Researcher: A phenylalanine on a helix marks this site on threonine synthase from Sphingobacteriaceae. The target sequence is: MIPQTFYYFNAYAQLLKRDISKVVFSVPSGNFGNIGAGLLAWKMGLPVSHFIAATNVNDTVPEFLKTGVYQPKPSVATLSNAMDVGDPSNWVRIADMFKEDAEALKTQVTGYSYTDEQTLEAIKFIFDNYNYVACPHTAIAWQALRDWQQDNYKRDTAGIFLSTAHPCKFPDVFPESIGGKVDVPEQVAGLSKKQKHATALGKDFAGFKDYLLKND

The starting nanobody, numbered sequentially rather than by an antibody scheme, is: EVQLVESGGGLVQPGGSLRLSCAASGFTFSLYVMSWVRQAPGKGLEWVATIRGRKGPTDYVDSVKGRFTISRDNAKKSLYLQMNSLRAEDTAVYYCAAYGHIPSTFDYTAAYRGQGTLVTVSS

Predicted structure:
């Protein structure tokens, strides 16, 4: 968790170089290690405006944030399989770390959960509007950010969603209308040529920086 | 194939009400920003109302605030406009439009737009 925390400090520093200081991070979340690192950075003083926990139907944490009841369950297989976690151990650690600030944690984090049908709809939308083939994990993080921004449209906050994998590694999960593009998709070829520009920390920012939803 | 099909237009007297519907197919309806736009005789397109996301938020041109209500039913892939207290100046062809981002005065080009339904408000 601590090494991943430095990635959030560095990501925020890159945004400040672009004069972006009000930021929400949307984090695809299975075991909650990545968002836990972000929340630790925030507890250490990083001025992140908000965090979004984006899950599939393995929604133990989004339900906890809604109801106050932490009820672990057996994992359910989905298209976003790296996030198929019914009892996220790192969320329990996060909740313990914030036990004296539980209300602040609940105010700082919003949870969203999505079915496979909703995930496929997001993949198709991203392809149709941005000519980019997102993996299911990235599509969920994007969808959660879009829903949060629509629910919070009065906030002047830049949205960042985190990407986890290249879509060419998951050809079986794509709709047939997109699957034929995976061989040599124009957006993947463009991202590959920009890898130098996005290498250290910026692939998820560079690939989607024009995609950032303004909260106006 | 993408389709947006408007219905519910017609002739109505001033002060009357109509409810417009737009049936959508062939795209991920729930993810699009949906708007009603209208074109009065001899005029350009005018933005009327927008609904963002699954249930909102909503926004309206000032001339229809308090009289018109935009809504959507994502399960039925349908967009609605409830028009109350209609006035002669509301006479127009009303179009259903879908956007990948929020339309503005500088960019209201729709990704998809229907054929329109005529509303005539006359005594």
């Amino acid at each position: 968790m601590i090494p991943q925390t430095f990635y959030y400090f560095n990501a925020y520093a890159q945004l400040l170089k672009r004069d972006i200081s009000k930021v929400v991070f949307s984090v695809p979340s299975g075991n909650f290690g990545n968002i836990g690192a972000g929340l630790l950075a925030w507890k250490m003083g990083l001025p992140v405006s908000h965090f979004i926990a984006a899950t599939n139907v393995n929604d133990t944490v989004p339900e906890f944030l809604k109801t106050g009841v932490y009820q672990p369950k057996p994992s359910v297989a989905t298209l976003s399989n790296a996030m198929d976690v019914g009892d996220p151990s790192n969320w329990v650690r996060i909740a313990d770390m914030f036990k004296e600030d539980a209300e602040a944690l609940k105010t700082q984090v919003t949870g969203y959960s999505y079915t496979d049908e909703q995930t496929l709809e997001a993949i198709k939308f991203i392809f149709d509007n941005y000519n980019y083939v997102a993996c299911p994990h990235t599509a969920i993080a994007w969808q959660a950010l879009r829903d949060w921004q629509q629910d919070n449209y009065k906030r002047d906050t830049a949205g960042i969603f985190l990407s986890t994998a290249h879509p060419c590694k998951f050809p079986d999960v794509f709709p047939e209308s997109i699957g034929g593009k995976v061989d040599v998709p124009e957006q993947v070829a463009g991202l590959s040529k920009k890898q130098k520009h996005a290498t250290a920390l910026g692939k998820d920012f560079a690939g989607f920086k024009d995609y950032l939803l303004k909260n106006d | 194939e993408v389709q947006l099909v408007e219905s519910g237009g017609g002739l109505v007297q001033p002060g009357g009400s109509l409810r417009l519907s737009c049936a959508a197919s062939g795209f991920t309806f729930s993810l699009y920003v949906m708007s009603w736009v209208r074109q009065a005789p001899g005029k350009g397109l005018e933005w009327v109302a927008t609904i963002r996301g699954r249930k909102g938020p909503t926004d309206y041109v000032d001339s229809v605030k308090g009289r018109f209500t935009i809504s959507r039913d994502n399960a039925k892939k349908s967009l609605y406009l409830q028009m109350n207290s209609l006035r002669a100046e509301d006479t127009a062809v009303y179009y259903c439009a879908a956007y990948g981002h929020i339309p503005s005065t500088f960019d209201y080009t729709a990704a998809y737009r229907g054929q329109g339904t005529l509303v005539t408000v006359s005594s």

How do they meet?

Modeller: All structures here are predicted, and every effect on binding reflects a computed interface score rather than an experiment. That phenylalanine, Phe125, lies against Leu31 and Tyr32 in the binder's first binding loop, CDR1. CDR2 meets the target's Asp147, Gln150 and Tyr153.

Researcher: What does aspartate 59 to phenylalanine do in the binder's CDR2?

Modeller: Computed binding goes up sharply, and this candidate becomes the working design. The aspartate has no stable partner, whereas the ring rests against target Tyr153 and Phe205, plausibly burying aromatic surface. Binder Leu31 also gains contact with target Trp142 and Gln143, while binder Arg52 replaces Gly53 in hydrogen bonding to target Gln150.

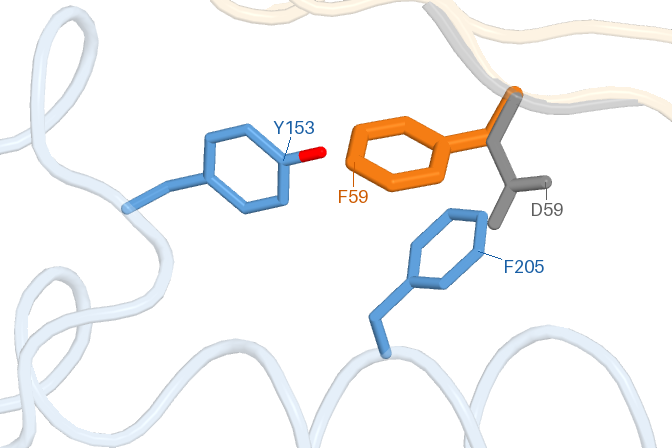
Aspartate 59 (gray) to phenylalanine (orange), with target Tyr153 and Phe205 in blue. Only one of the repeated predictions is pictured each time, with dashes for its possible hydrogen bonds; only those that persist from model to model count as bonds in the text.

Researcher: And threonine 28 to asparagine, in CDR1?

Modeller: It scores far below the working design. Threonine sits against the target's helical Glu121 and Lys124, and its branched shape may suit them. The asparagine candidate cannot be placed reliably, so that remains an inference.

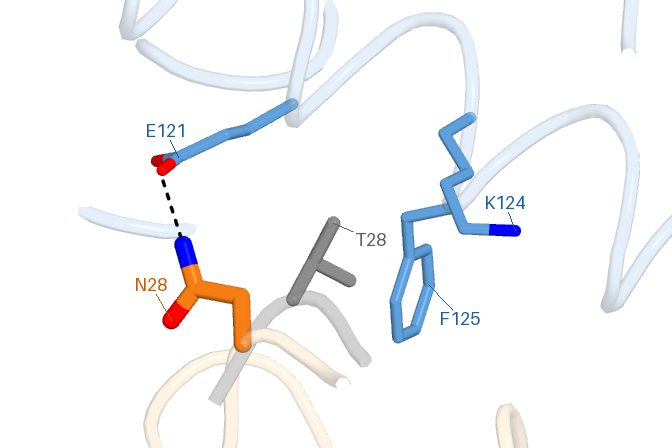
Threonine 28 to asparagine, with target Glu121, Lys124 and Phe125.

Researcher: How does glycine 53 to leucine fare in CDR2?

Modeller: It is inferior by the score. Glycine only grazes target Gln150, while leucine contacts it and Arg146, with a backbone hydrogen bond to Gln150. However, the binder shifts, and CDR1 loses contacts with target Ala122, Lys124 and Trp142, which may outweigh the local gain.

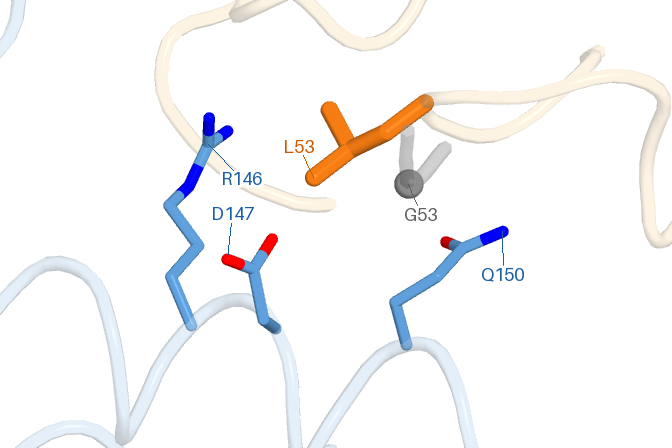
Glycine 53 to leucine, with target Arg146, Asp147 and Gln150.

Researcher: What about proline 103 to serine, in CDR3?

Modeller: The modelled interaction gets much weaker. Proline leans on target Phe208, and with serine no dependable arrangement emerges. The mutation probably costs both nonpolar contact and loop stiffness.

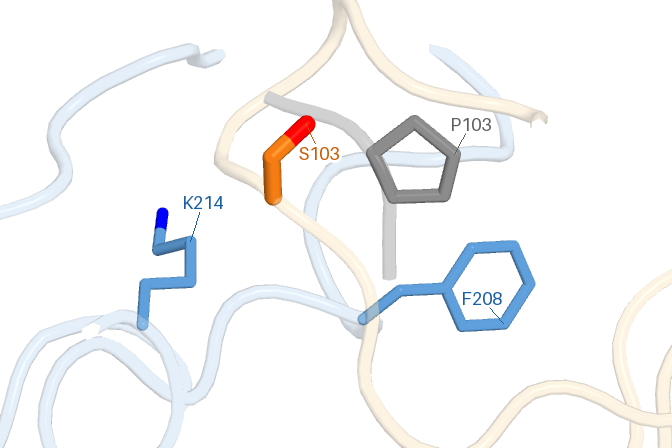
Proline 103 to serine, with target Phe208 and Lys214.

Researcher: And arginine 52 to asparagine, in CDR2?

Modeller: It underperforms badly in silico. Asparagine still touches target Gln150 but loses arginine's hydrogen bond to it, perhaps for lack of reach. The binder moves, giving its Arg54 a salt bridge to target Asp151 but costing CDR1 contacts.

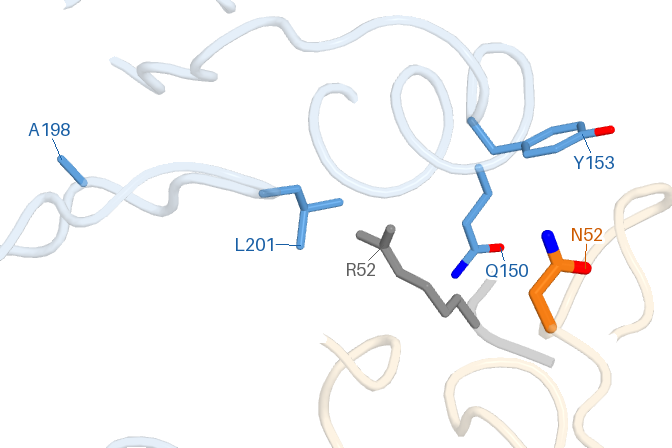
Arginine 52 to asparagine, with target Gln150 and Tyr153.

Researcher: What happens with proline 57 to tyrosine, in the same loop?

Modeller: Computed binding goes down steeply. The compact proline fits against target Gln150 and Tyr153. Tyrosine may be too bulky or alter the loop, but its placement is too uncertain to tell.

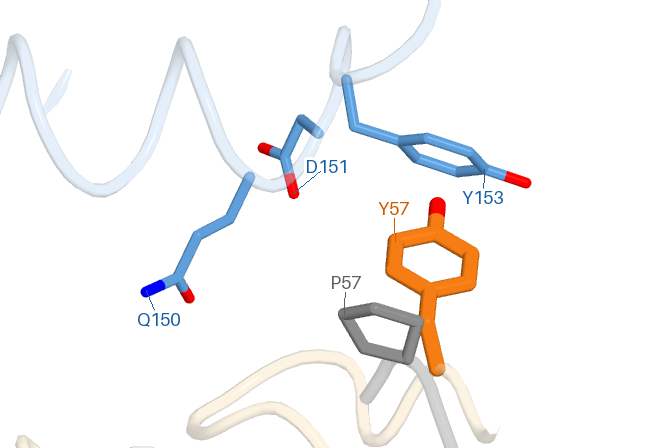
Proline 57 to tyrosine, with target Gln150, Asp151 and Tyr153.

Researcher: And isoleucine 102 to methionine, in CDR3?

Modeller: That candidate is far inferior by the score and has no reliable binding geometry. Isoleucine merely brushes target Asp204, so the contacts do not explain the loss.

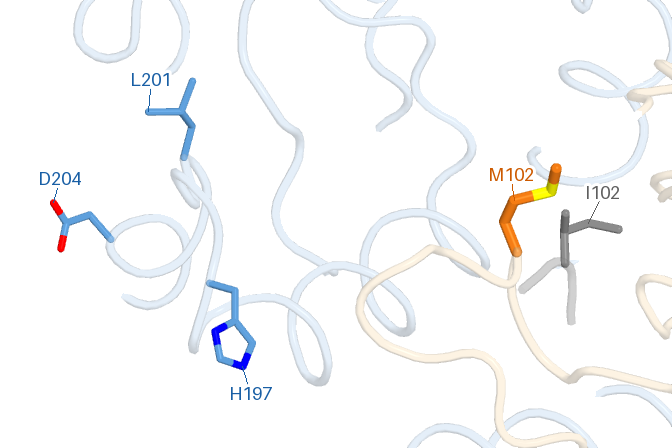
Isoleucine 102 to methionine, with target His197, Leu201 and Asp204.

Researcher: How about proline 57 to glutamine?

Modeller: It scores far below the working design. Proline's fit against target Gln150 and Tyr153 gives way to an uncertain placement. Since flexible glutamine fares like bulky tyrosine, proline's ring and constrained backbone may be what matters.

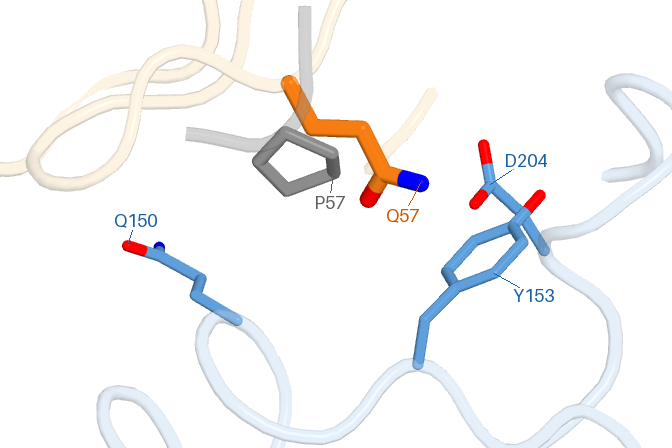
Proline 57 to glutamine, with target Gln150, Tyr153 and Asp204.

Researcher: What does phenylalanine 59 to isoleucine do?

Modeller: The modelled interaction becomes much weaker. Isoleucine keeps neither of the ring's partners, target Tyr153 and Phe205, and the binder shifts at the expense of CDR1 contacts. Hydrophobicity alone seems insufficient here.

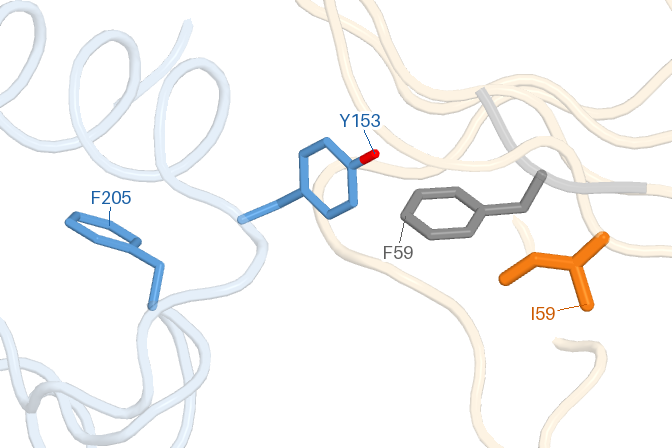
Phenylalanine 59 to isoleucine, with target Tyr153 and Phe205.

Researcher: And glycine 100 to lysine, in CDR3?

Modeller: It underperforms in silico. Glycine skims target Phe125, Asn129 and Arg146. Lysine rests on Asn129 and hydrogen bonds through its backbone to Arg146, but the binder docks differently, perhaps to accommodate the long, charged side chain.

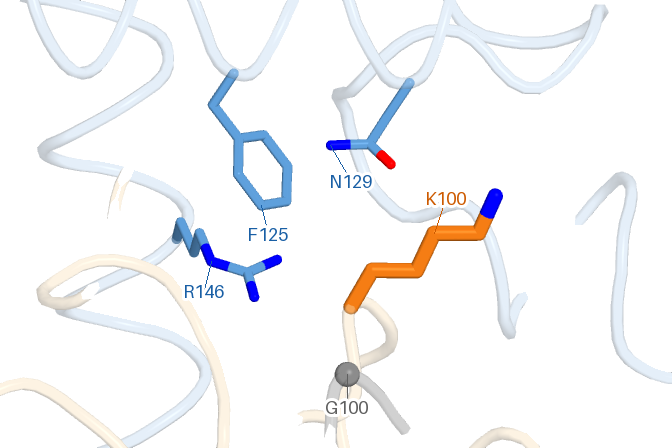
Glycine 100 to lysine, with target Phe125, Asn129 and Arg146.

Researcher: What about the neighbouring mutation, tyrosine 99 to phenylalanine?

Modeller: Computed binding goes down a long way. Tyrosine has no lasting target contact. Phenylalanine reaches target Phe208, but the binder shifts and its Thr28 and Leu31 lose contacts. The hydroxyl might support the binder's own loop shape, though the contacts cannot establish that.

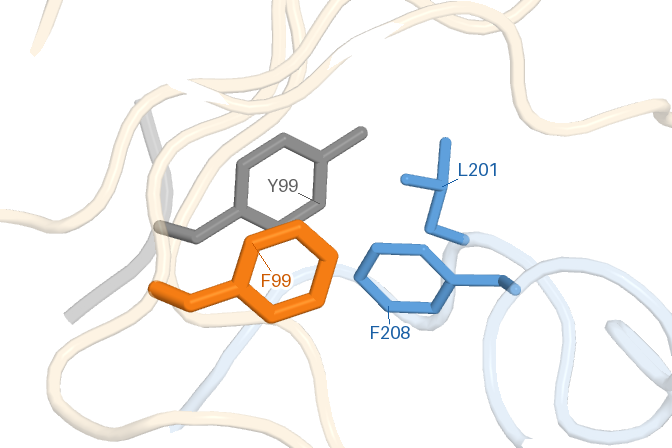
Tyrosine 99 to phenylalanine, with target Leu201 and Phe208.

Researcher: How does arginine 54 to asparagine fare in CDR2?

Modeller: By the score it is greatly inferior. Arginine forms a salt bridge with target Asp147 and a hydrogen bond with Gln143 on the same helix. Short, neutral asparagine cannot supply that charge pairing, which may be why no convincing complex emerges.

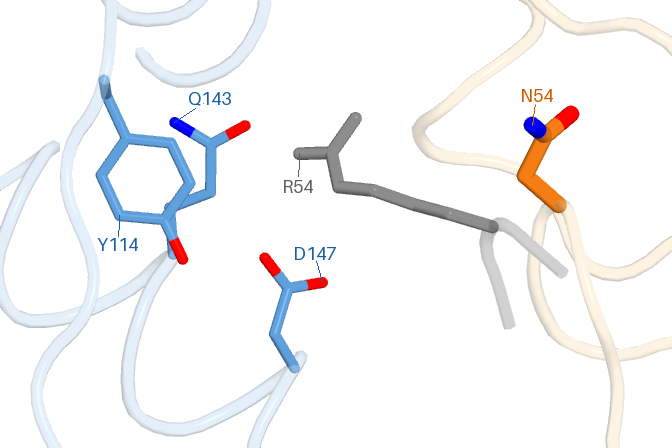
Arginine 54 to asparagine, with target Tyr114, Gln143 and Asp147.

Researcher: And glycine 100 to proline?

Modeller: It scores above the working design and is carried forward alongside Phe59. Where glycine makes only glancing contact, proline settles against target Phe125 and Asn129, with a backbone hydrogen bond to Arg146, although binder Leu31 loses target Gln143. Lysine makes that hydrogen bond too, so the advantage more likely comes from the compact ring meeting Phe125 or stiffening the loop.

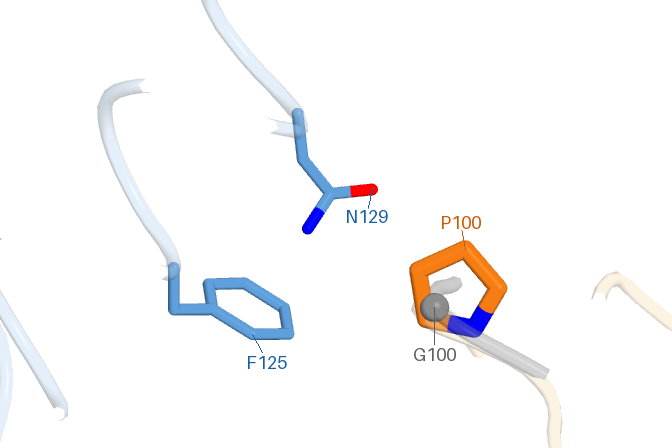
Glycine 100 to proline, with target Phe125 and Asn129.

Researcher: On that working design, what does phenylalanine 59 to methionine do?

Modeller: The modelled interaction gets weaker. Methionine does not keep the ring's hold on target Tyr153, and as the binder shifts, its Arg52 and Pro57 lose their packing against target Gln150. A flexible chain appears a poor substitute for a flat aromatic face.

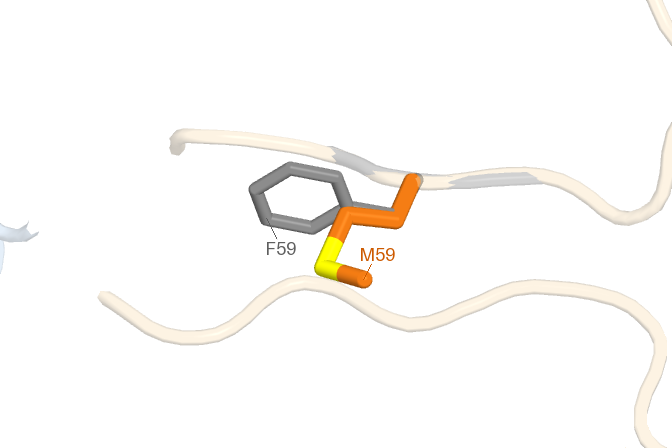
Phenylalanine 59 to methionine, with no target residue near enough to draw.

Researcher: And proline 57 to asparagine?

Modeller: It underperforms heavily in silico. Asparagine loses proline's contacts with target Gln150 and Tyr153, and binder Phe59 also parts from Tyr153. The shifted binder gains a salt bridge from its Lys55 to target Asp151, apparently too little to compensate. Proline may therefore help position its neighbours.

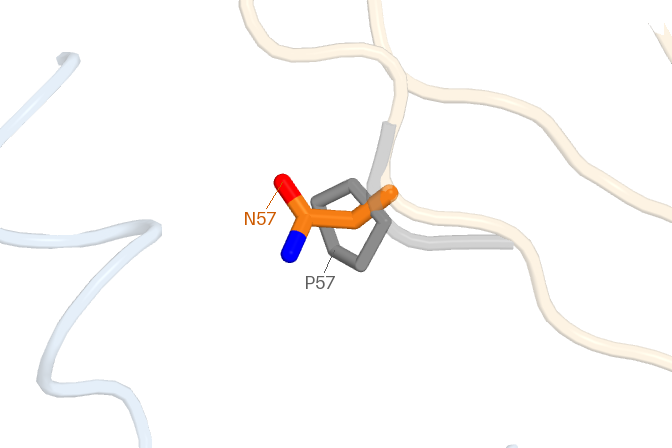
Proline 57 to asparagine, with the old binder overlaid on the new pose.

Researcher: Which candidate ranks highest overall?

Modeller: The one combining aspartate 59 to phenylalanine with glycine 100 to proline. It scores far above the start, and its interface is predicted with moderate confidence. Its sequence is: EVQLVESGGGLVQPGGSLRLSCAASGFTFSLYVMSWVRQAPGKGLEWVATIRGRKGPTFYVDSVKGRFTISRDNAKKSLYLQMNSLRAEDTAVYYCAAYPHIPSTFDYTAAYRGQGTLVTVSS

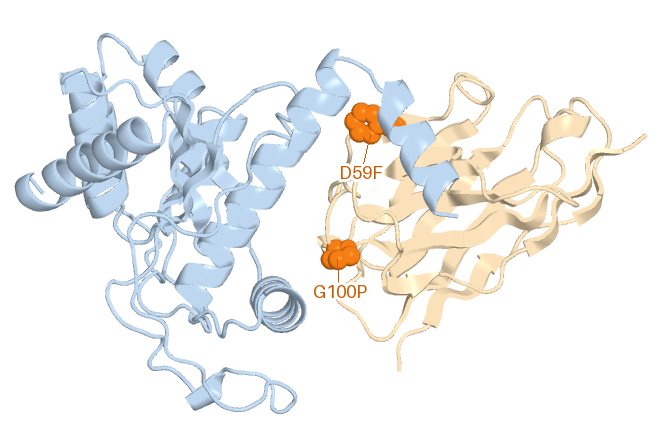
The final complex, with the target pale blue, the binder pale orange and its Phe59 and Pro100 side chains as orange spheres.

Researcher: So what does this target want from a binder?

Modeller: The predictions favor close packing around target Phe125, supplied by binder Leu31, Tyr32 and a proline at 100, with Thr28 against the same helix. At target Tyr153, they favor a proline at binder position 57 and an aromatic ring at 59. Between those patches, long polar side chains suit the site: binder Arg52 hydrogen bonds to target Gln150, and binder Arg54 pairs with target Asp147.

They disfavor shortening those arginines, replacing the ring at 59 with a nonaromatic chain, or putting leucine at 53 or lysine at 100. They also favor keeping binder Tyr99, Ile102 and Pro103, even where direct contact is sparse. Above all, an added contact should be weighed against the whole interface, since candidates that gain one while displacing the binder score lower here.